The target is the regulator of nucleoside diphosphate kinase from Sphingobacteriaceae.

Target sequence: MNHLENQVVLSEEDFDLLTKYVKPTDNKENEMSLAYELGRATVLKKLDVPKDRVRIDARIKIQDVDSTLITALTLVAPENANIKEQKISVITPIGSALIGFKKGDRVEWKMPSGIKRYVILEVD

Starting minibinder sequence: MSPEEIVRKAREVKRKVRRLVREGKRKELRKASGEVDWLVTLLDMAVQQEKDEKKKRKYRRIYKEYMKFARKLGKILQ

Folding the sequences together gives this model.
């Protein structure tokens, strides 16, 4: 199963922020892109977004399905990225793979060494 | 992790990958590819956050070389 079977849900605020960097598209040739994810996103008022959804400033724990490696990170706006604090820009490949998905989701994303599969274990 | 610590770790993982390739340890190599992808992300961030122009160009070159290494690893694992 690919990541397109998962719903993407974003707050209005997160959607607006992300569109400053990437214009949404419905072009299926770029299905593993932030642009495509934004084009298919369900956008809700912040209070209506379920708490298990990955959002900007969320602390997240993910597991690489193949390696079983568990990584904790905080997704942030690009200007707030900070390596020492484990604050990863949302527009990086890993950030793009996760934004708007939920705890329990299996996601696939093209990484430099190939397509990787992750499970979202925790969202705070 | 400081940018210099990221560079040192990237070199360590690259050496481990080369060893795993020589030894034919495909499961361990696949696990190491996750480390490689993570380090590409950290190197990209190191480039973006660096304010010193000389250091920024240094990290950008290291990042580009590591990206190429990651892609070669991907072809091996196909």
């Amino acid at each position: 199963m690919n990541h397109l079977e998962n719903q993407v849900v974003l707050s209005e605020e997160d959607f607006d922020l992300l569109t400053k960097y990437v214009k949404p598209t419905d072009n299926k040739e770029n299905e593993m892109s932030l642009a495509y994810e934004l084009g298919r996103a369900t956008v809700l008022k912040k209070l209506d977004v379920p708490k298990d959804r990955v959002r900007i400033d969320a602390r997240i724990k993910i597991q690489d399905v193949d390696s079983t490696l568990i990584t904790a990170l905080t997704l942030v706006a690009p200007e707030n990225a900070n390596i020492k604090e484990q604050k990863i820009s949302v527009i990086t490949p890993i950030g793009s793979a996760l934004i708007g998905f939920k705890k329990g989701d299996r996601v696939e994303w093209k990484m430099p060494s190939g397509i990787k599969r992750y499970v979202i274990l925790e969202v705070d | 992790m400081s940018p210099e610590e990221i560079v040192r770790k990237a070199r360590e993982v690259k050496r481990k990958v080369r060893r795993l390739v020589r030894e034919g340890k495909r499961k361990e190599l696949r696990k190491a590819s996750g480390e490689v992808d993570w380090l590409v992300t950290l190197l990209d961030m190191a480039v973006q956050q660096e304010k010193d122009e000389k250091k920024k160009r240094k990290y950008r070159r290291i990042y580009k070389e590591y990206m190429k290494f990651a892609r070669k690893l991907g072809k091996i694992l196909q």

All structures and binding effects here are computed estimates that only experiments could confirm.

The first mutant is R22K+W38E. Binder R22 has no stable contact with the target, while W38, on helix 2, rests against target T71, L73 and I88. Judged against the starting design, our first reference, the pair confers diminished predicted binding. Neither new residue holds a contact. The likely cost is trading a large hydrophobic ring for a charge beside a mostly nonpolar patch, though the two changes are not separated.

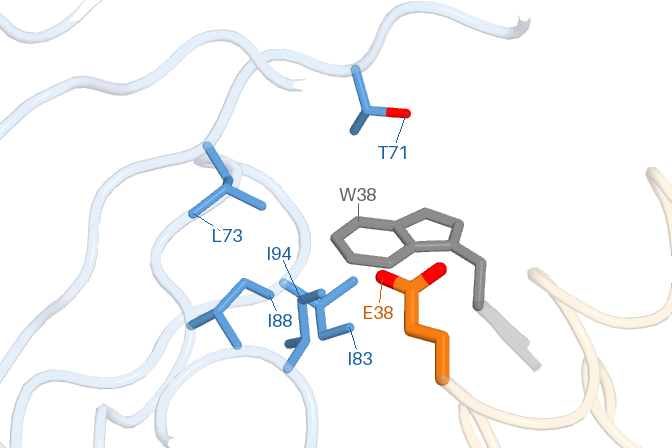
W38E, with the old side chain in gray, the new one in orange, and target residues including T71, L73 and I88 in blue. Throughout, dashed lines are the polar contacts of just the one model drawn; only those that persist from model to model count as bonds in the text.

V40L lengthens a helix 2 side chain that lies against target P112. This change probably impairs binding, according to the prediction. Leucine still meets the same proline, so the contacts do not explain the loss; the space may simply suit the shorter valine.

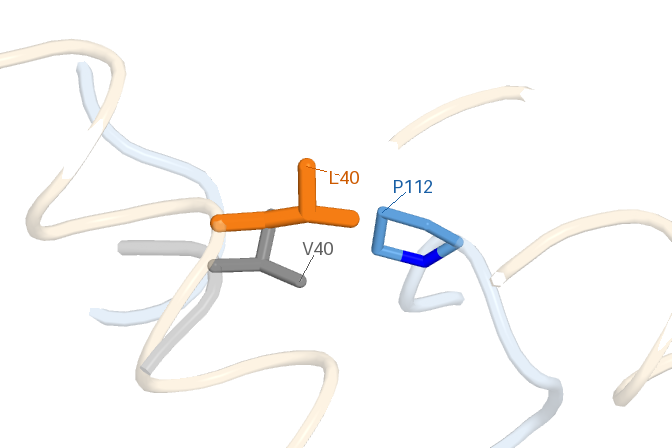
V40L beside target P112.

In T41Y+Q49H, the old threonine touches target T92, and the old glutamine touches target I83 and hydrogen-bonds to the backbone of A81. Introduce the pair and what you get is a decline in predicted binding. Y41 reaches target I88 as well as T92, but H49 has no lasting partner. Binder W38 also loses target T71, and binder M45 loses target I88, suggesting that the tyrosine crowds its neighbors.

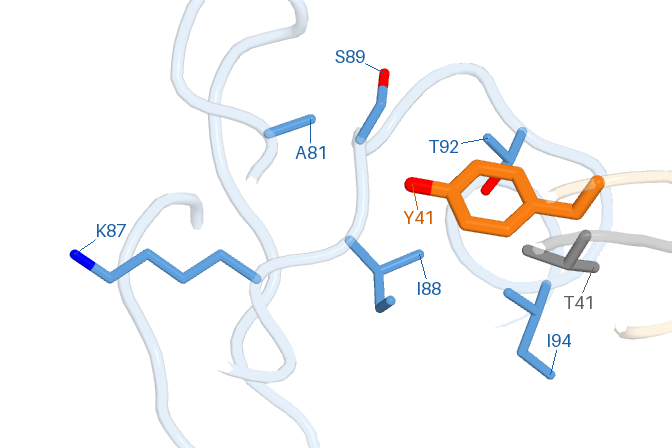
T41Y with target I88, T92 and I94.

Q49E+R71K replaces that same glutamine, along with a helix 3 arginine that only grazes target P112. Against the reference, the pair confers improved predicted binding and is carried forward. E49 lies against target N82 and I83 and hydrogen-bonds to the I83 backbone, while K71 remains marginal. A carboxylate is a good acceptor for the backbone NH groups of a loop, so E49 is the plausible contributor, although it is not tested alone.

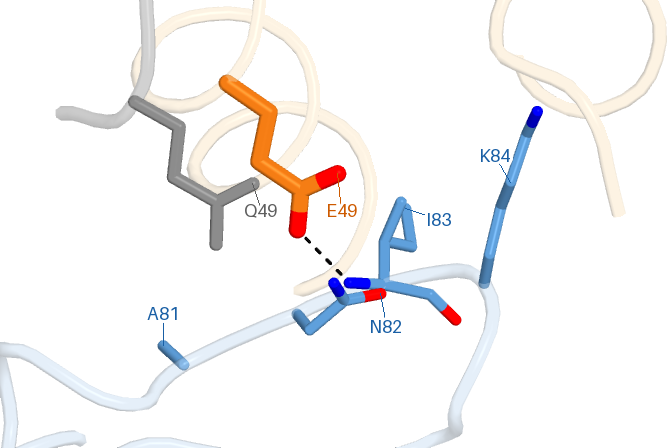
Q49E at the target loop from A81 to K84.

M45Q puts an amide in place of a helix 2 methionine that contacts target I83 and I88. In the model, it probably improves binding, and this mutant becomes the reference. Q45 keeps both contacts and adds hydrogen bonds to the backbone of target K87 and S89; binder W38 also regains contact with target L73. Glutamine seems to offer much of methionine's packing while satisfying polar backbone groups.

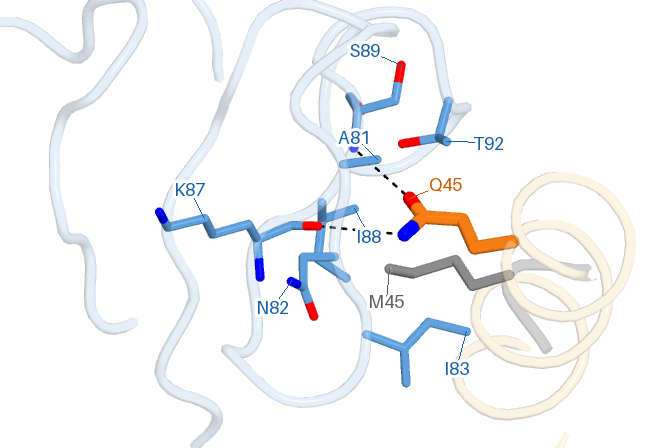
M45Q with target I83, K87, I88 and S89.

Consider K31N+E49R. Binder K31 leans on target S67, and E49 now hydrogen-bonds to the backbones of both target N82 and I83. Make these changes and you get a large decline in predicted binding. N31 only brushes S67, and R49 bonds instead to the backbone of target E79. Arginine donates hydrogen bonds where glutamate accepts them, so it presumably cannot grip the loop in the same way.

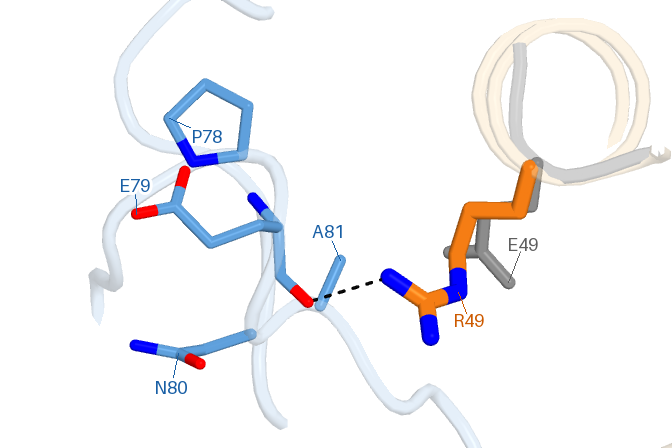
E49R near target E79, with the old binder laid onto the new pose.

A46Y+E49G enlarges an alanine that scarcely reaches target I83 and removes the side chain bonded to target N82 and I83. Compared with the reference, it confers weaker predicted binding. Y46 now presses on I83 and binder K31 gains target L69, but G49 holds nothing and binder W38 loses target L73. The added packing apparently cannot make up for the lost interactions.

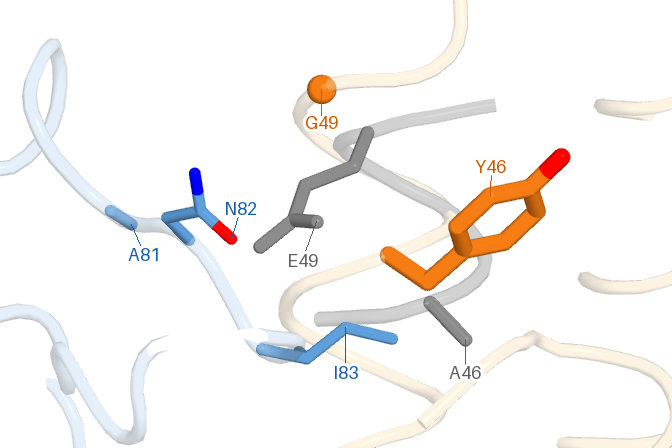
A46Y+E49G with target A81, N82 and I83.

G74N adds a side chain to helix 3 where glycine just skims target S113. It is predicted to impair binding. Both N74 and binder L73 now sit against S113, so added contact is no guarantee of a gain. The contacts leave the loss unexplained, though this spot may have little room for a side chain.

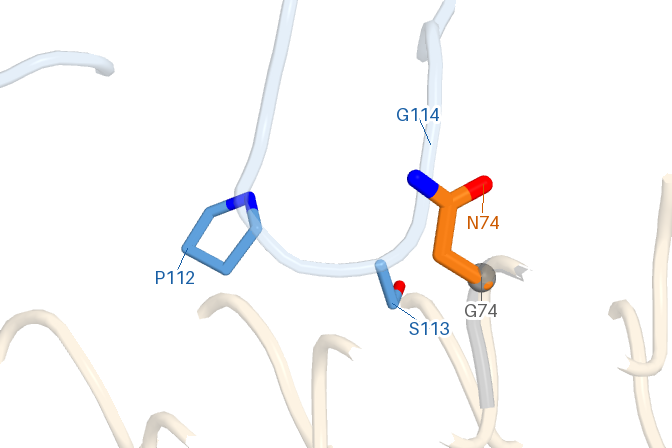
G74N with target P112, S113 and G114.

S2N alters a loop residue near the binder's N terminus that has no regular target partner. Introduce it and you get essentially no shift in predicted binding, so the reference stays. N2 makes only glancing contact with target K84, probably too little to matter.

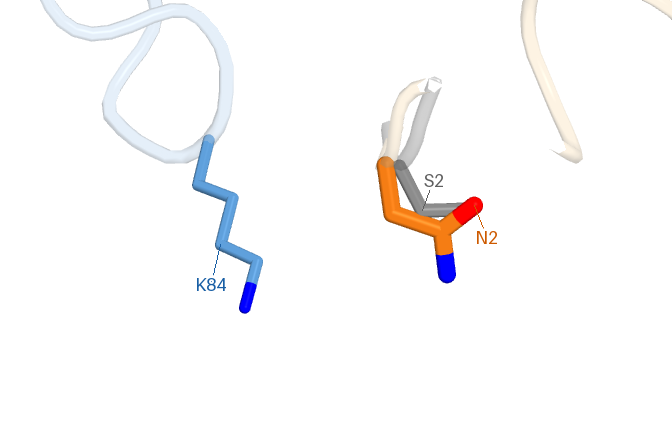
S2N near target K84.

K27E+W38M+T41V lies entirely on helix 2. Binder K27 has no stable contact, W38 covers target T71, L73 and I88, and T41 meets target T92. Judged against the reference, the trio confers improved predicted binding, and all three changes are kept. M38 settles against target I94, V41 retains T92, and binder Q45 now reaches T92 too; E27 stays unengaged. A flexible methionine and a small nonpolar valine may fit this hydrophobic surface better, but no single change can take the credit.

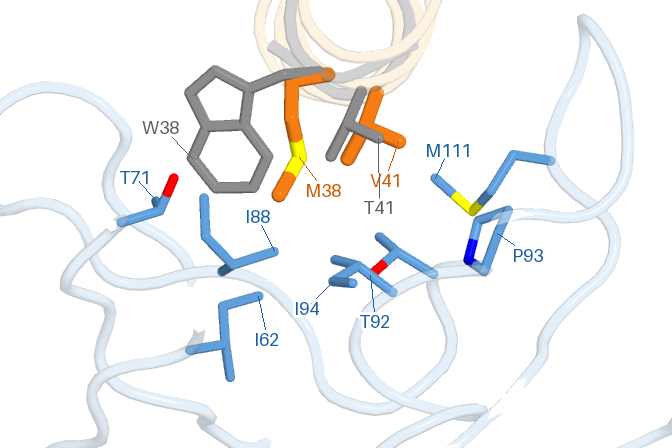
W38M+T41V with target T71, I88, T92 and I94.

In I6W+D37L+G74T, binder I6 touches target I83 and G74 skims target S113. Binder D37 lies against target M111, P112 and S113, hydrogen-bonds to the side chain and backbone of S113, and forms a salt bridge with target K116. The combination probably impairs binding, as modelled. The binder adopts a different pose: W6 keeps I83, but L37 sits on target D64, L69, I70 and T71, and T74 bonds to the backbone of target S67. This suggests that the aspartate's polar network helps position the binder.

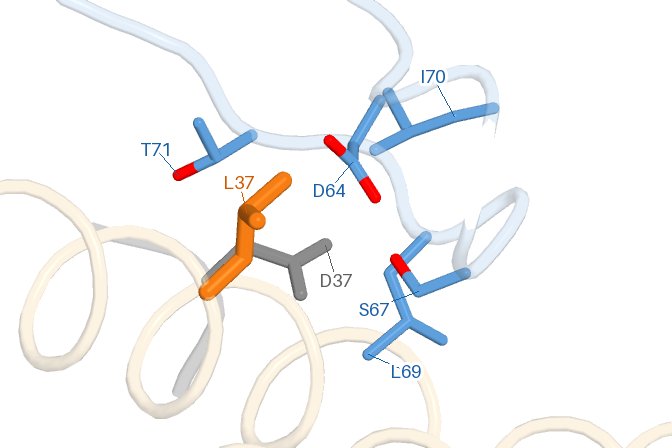
D37L with target D64, L69, I70 and T71, the old binder laid onto the new pose.

R11L+E49M replaces a helix 1 arginine without a stable target contact and the glutamate bonded to target N82 and I83. Introduce both and the result is a steep decline in predicted binding. L11 makes no lasting contact, M49 merely grazes target A81, and binder M38 loses target I94. Methionine has the reach of glutamate but lacks its oxygen acceptors, the likely deficit here.

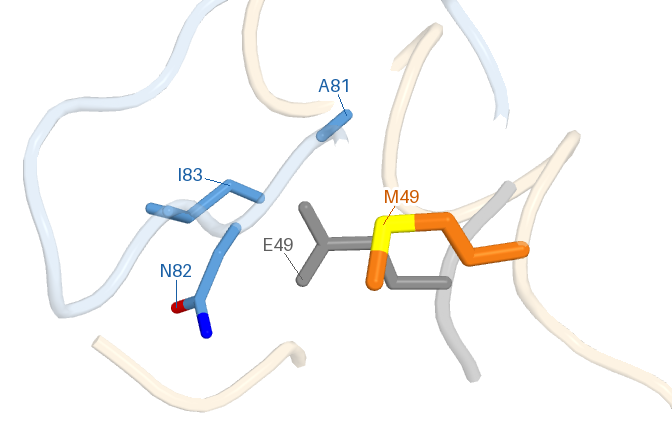
E49M with target A81, N82 and I83.

A70V enlarges a helix 3 alanine that rests on target P112. Relative to the reference, it confers diminished predicted binding. V70 touches target S113 as well as P112, but binder M67 loses its hold on the proline. The branched side chain may prop the helix away from this loop.

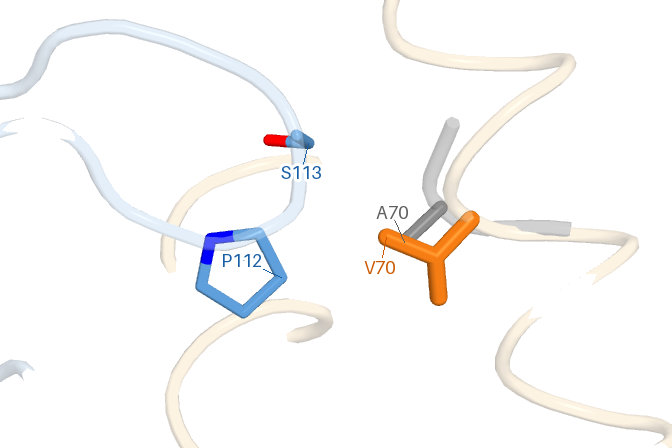
A70V with target P112 and S113.

In V21A+A32L+Q45L, only binder Q45 starts with stable contacts: it touches target I83, I88 and T92 and hydrogen-bonds to the backbone of target S89. These changes are expected to impair binding. L45 keeps I83 and I88 but gives up T92 and the hydrogen bond, while A21 and L32 stay unengaged. Losing the amide is a plausible cause, though effects within the binder cannot be excluded.

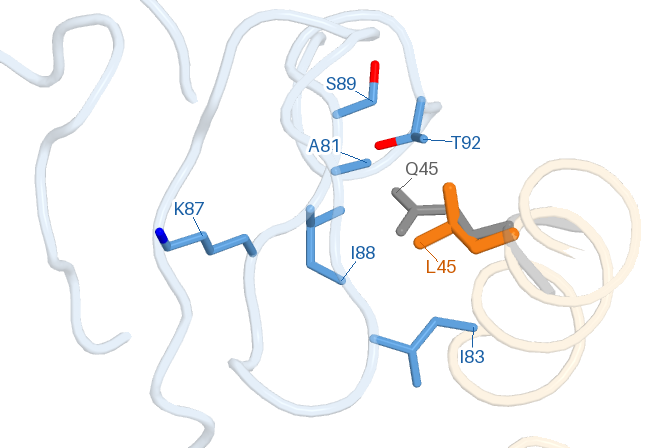
Q45L with target I83, I88, S89 and T92.

Q45W+A46Y+E49M replaces the residues bonded to the target backbone at S89, N82 and I83, plus the alanine grazing target I83. Make all three changes and you get a large drop in predicted binding. The pose shifts, with W45 on target P78 and I91, Y46 without a partner, and M49 just reaching target Y21. New contacts form elsewhere, but binder I6, K31 and S33 lose target I83, S67 and K116, respectively. Bulk seems a poor substitute for directional hydrogen bonds.

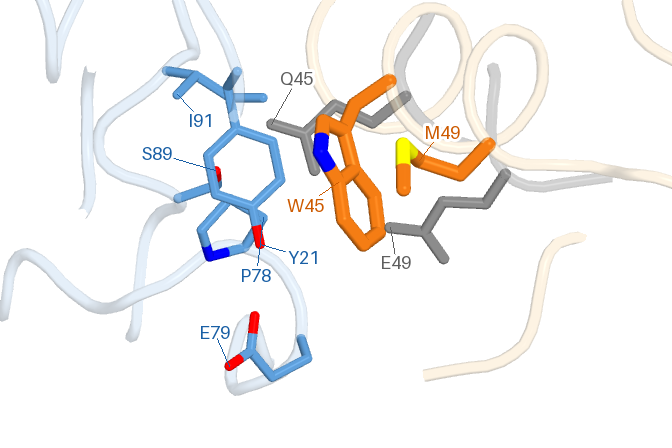
Q45W+E49M with target Y21, P78 and I91, the old binder laid onto the new pose.

Q45I changes only the glutamine that touches target I83, I88 and T92 and bonds to S89. Judged against the reference, it confers greatly diminished predicted binding. I45 keeps that packing but cannot form the hydrogen bond, and binder V41 loses target T92. This single change supports a role for the amide, and branching near the backbone may add a cost of its own.

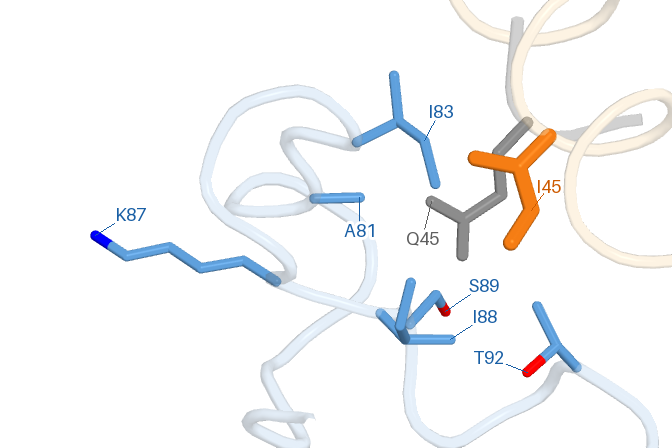
Q45I with target I83, I88, S89 and T92.

Take M1K+S33M+K71E. Binder S33 hydrogen-bonds to target K116, whereas M1 only brushes target I83 and K84, and K71 target P112. The prediction is that this mutant probably impairs binding severely. K1 stays marginal, E71 meets P112, and M33 trades the hydrogen bond for contact with target S113. Binder D37 loses its packing with target M111 and P112, lying instead against K116 and near the like charge of target D64. Disturbing this polar cluster may account for much of the loss.

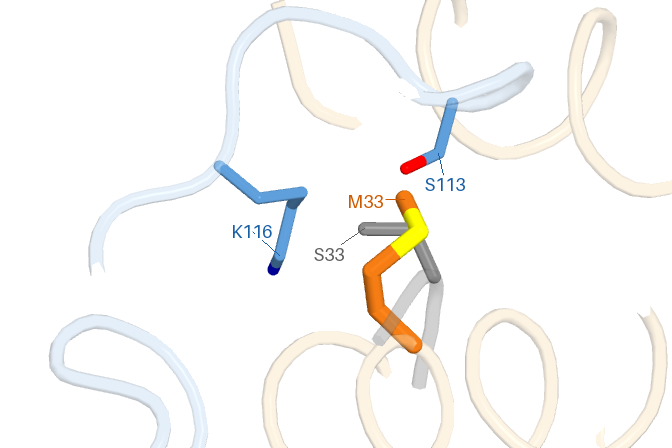
S33M with target S113 and K116.

K31T+D37N+G74A alters the lysine on target S67, the aspartate bonded to target S113 and K116, and the glycine beside S113. Introduce them and what you get is a sharp decline in predicted binding. The pose is different: N37 touches target L69 and bonds to the backbone of target I70, while T31 and A74 hold nothing. Asparagine resembles aspartate in shape, so the charge may be what matters, although the accompanying changes cloud that inference.

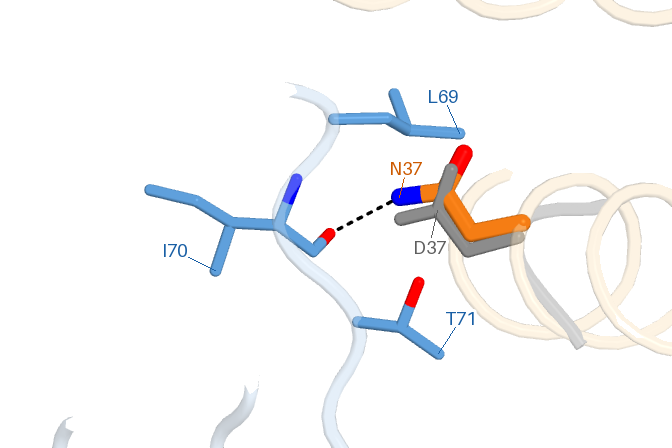
D37N with target L69, I70 and T71, the old binder laid onto the new pose.

In M1V+P3D+A70T, binder M1 grazes target I83 and K84, P3 grazes K84, and A70 rests on target P112. The combination is computed to impair binding greatly. V1 now lies against I83, D3 just reaches it, and T70 touches target P112 and S113, while binder Q45 exchanges target T92 for A81. Threonine is branched like valine, so crowding at position 70 is again plausible, though the N-terminal changes may contribute.

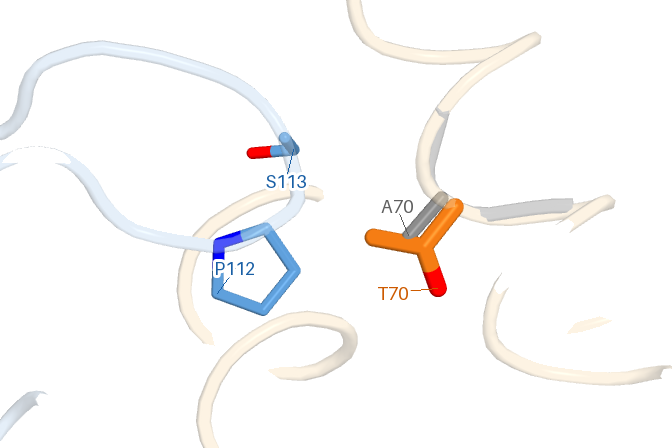
A70T with target P112 and S113.

The best design overall carries K27E+W38M+T41V+M45Q+Q49E+R71K. It is predicted to bind far better than the starting design, and its interface is modelled with confidence.

Final sequence: MSPEEIVRKAREVKRKVRRLVREGKREELRKASGEVDMLVVLLDQAVQEEKDEKKKRKYRRIYKEYMKFAKKLGKILQ

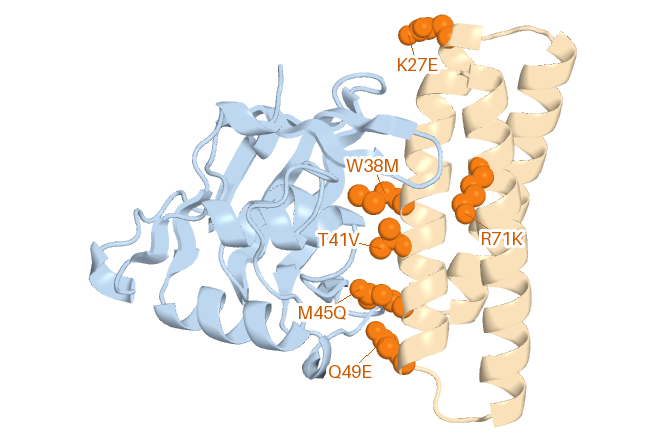
The final complex, with the target in pale blue, the binder in pale orange, and side chains that differ from the start as orange spheres.

The predictions favor a binder whose helix 2 presents polar anchors to this target. These are aspartate at 37 for target S113 and K116, supported by serine at 33; glutamine at 45 for the backbone of target S89; and glutamate at 49 for the backbone of target N82 and I83. Between them, moderately sized nonpolar side chains are favored, with binder M38 on target I94 and V41 on target T92, although these were only tested together. Binder I6 and K31 add contacts with target I83 and S67.

Around target P112 and S113, where binder M67 also packs, the predictions favor keeping binder V40, A70 and G74 small. They argue against hydrophobic replacements for the polar anchors, loss of the negative charge at 37 or 49, and, less certainly, glutamate at 38 or a bulky ring at 41.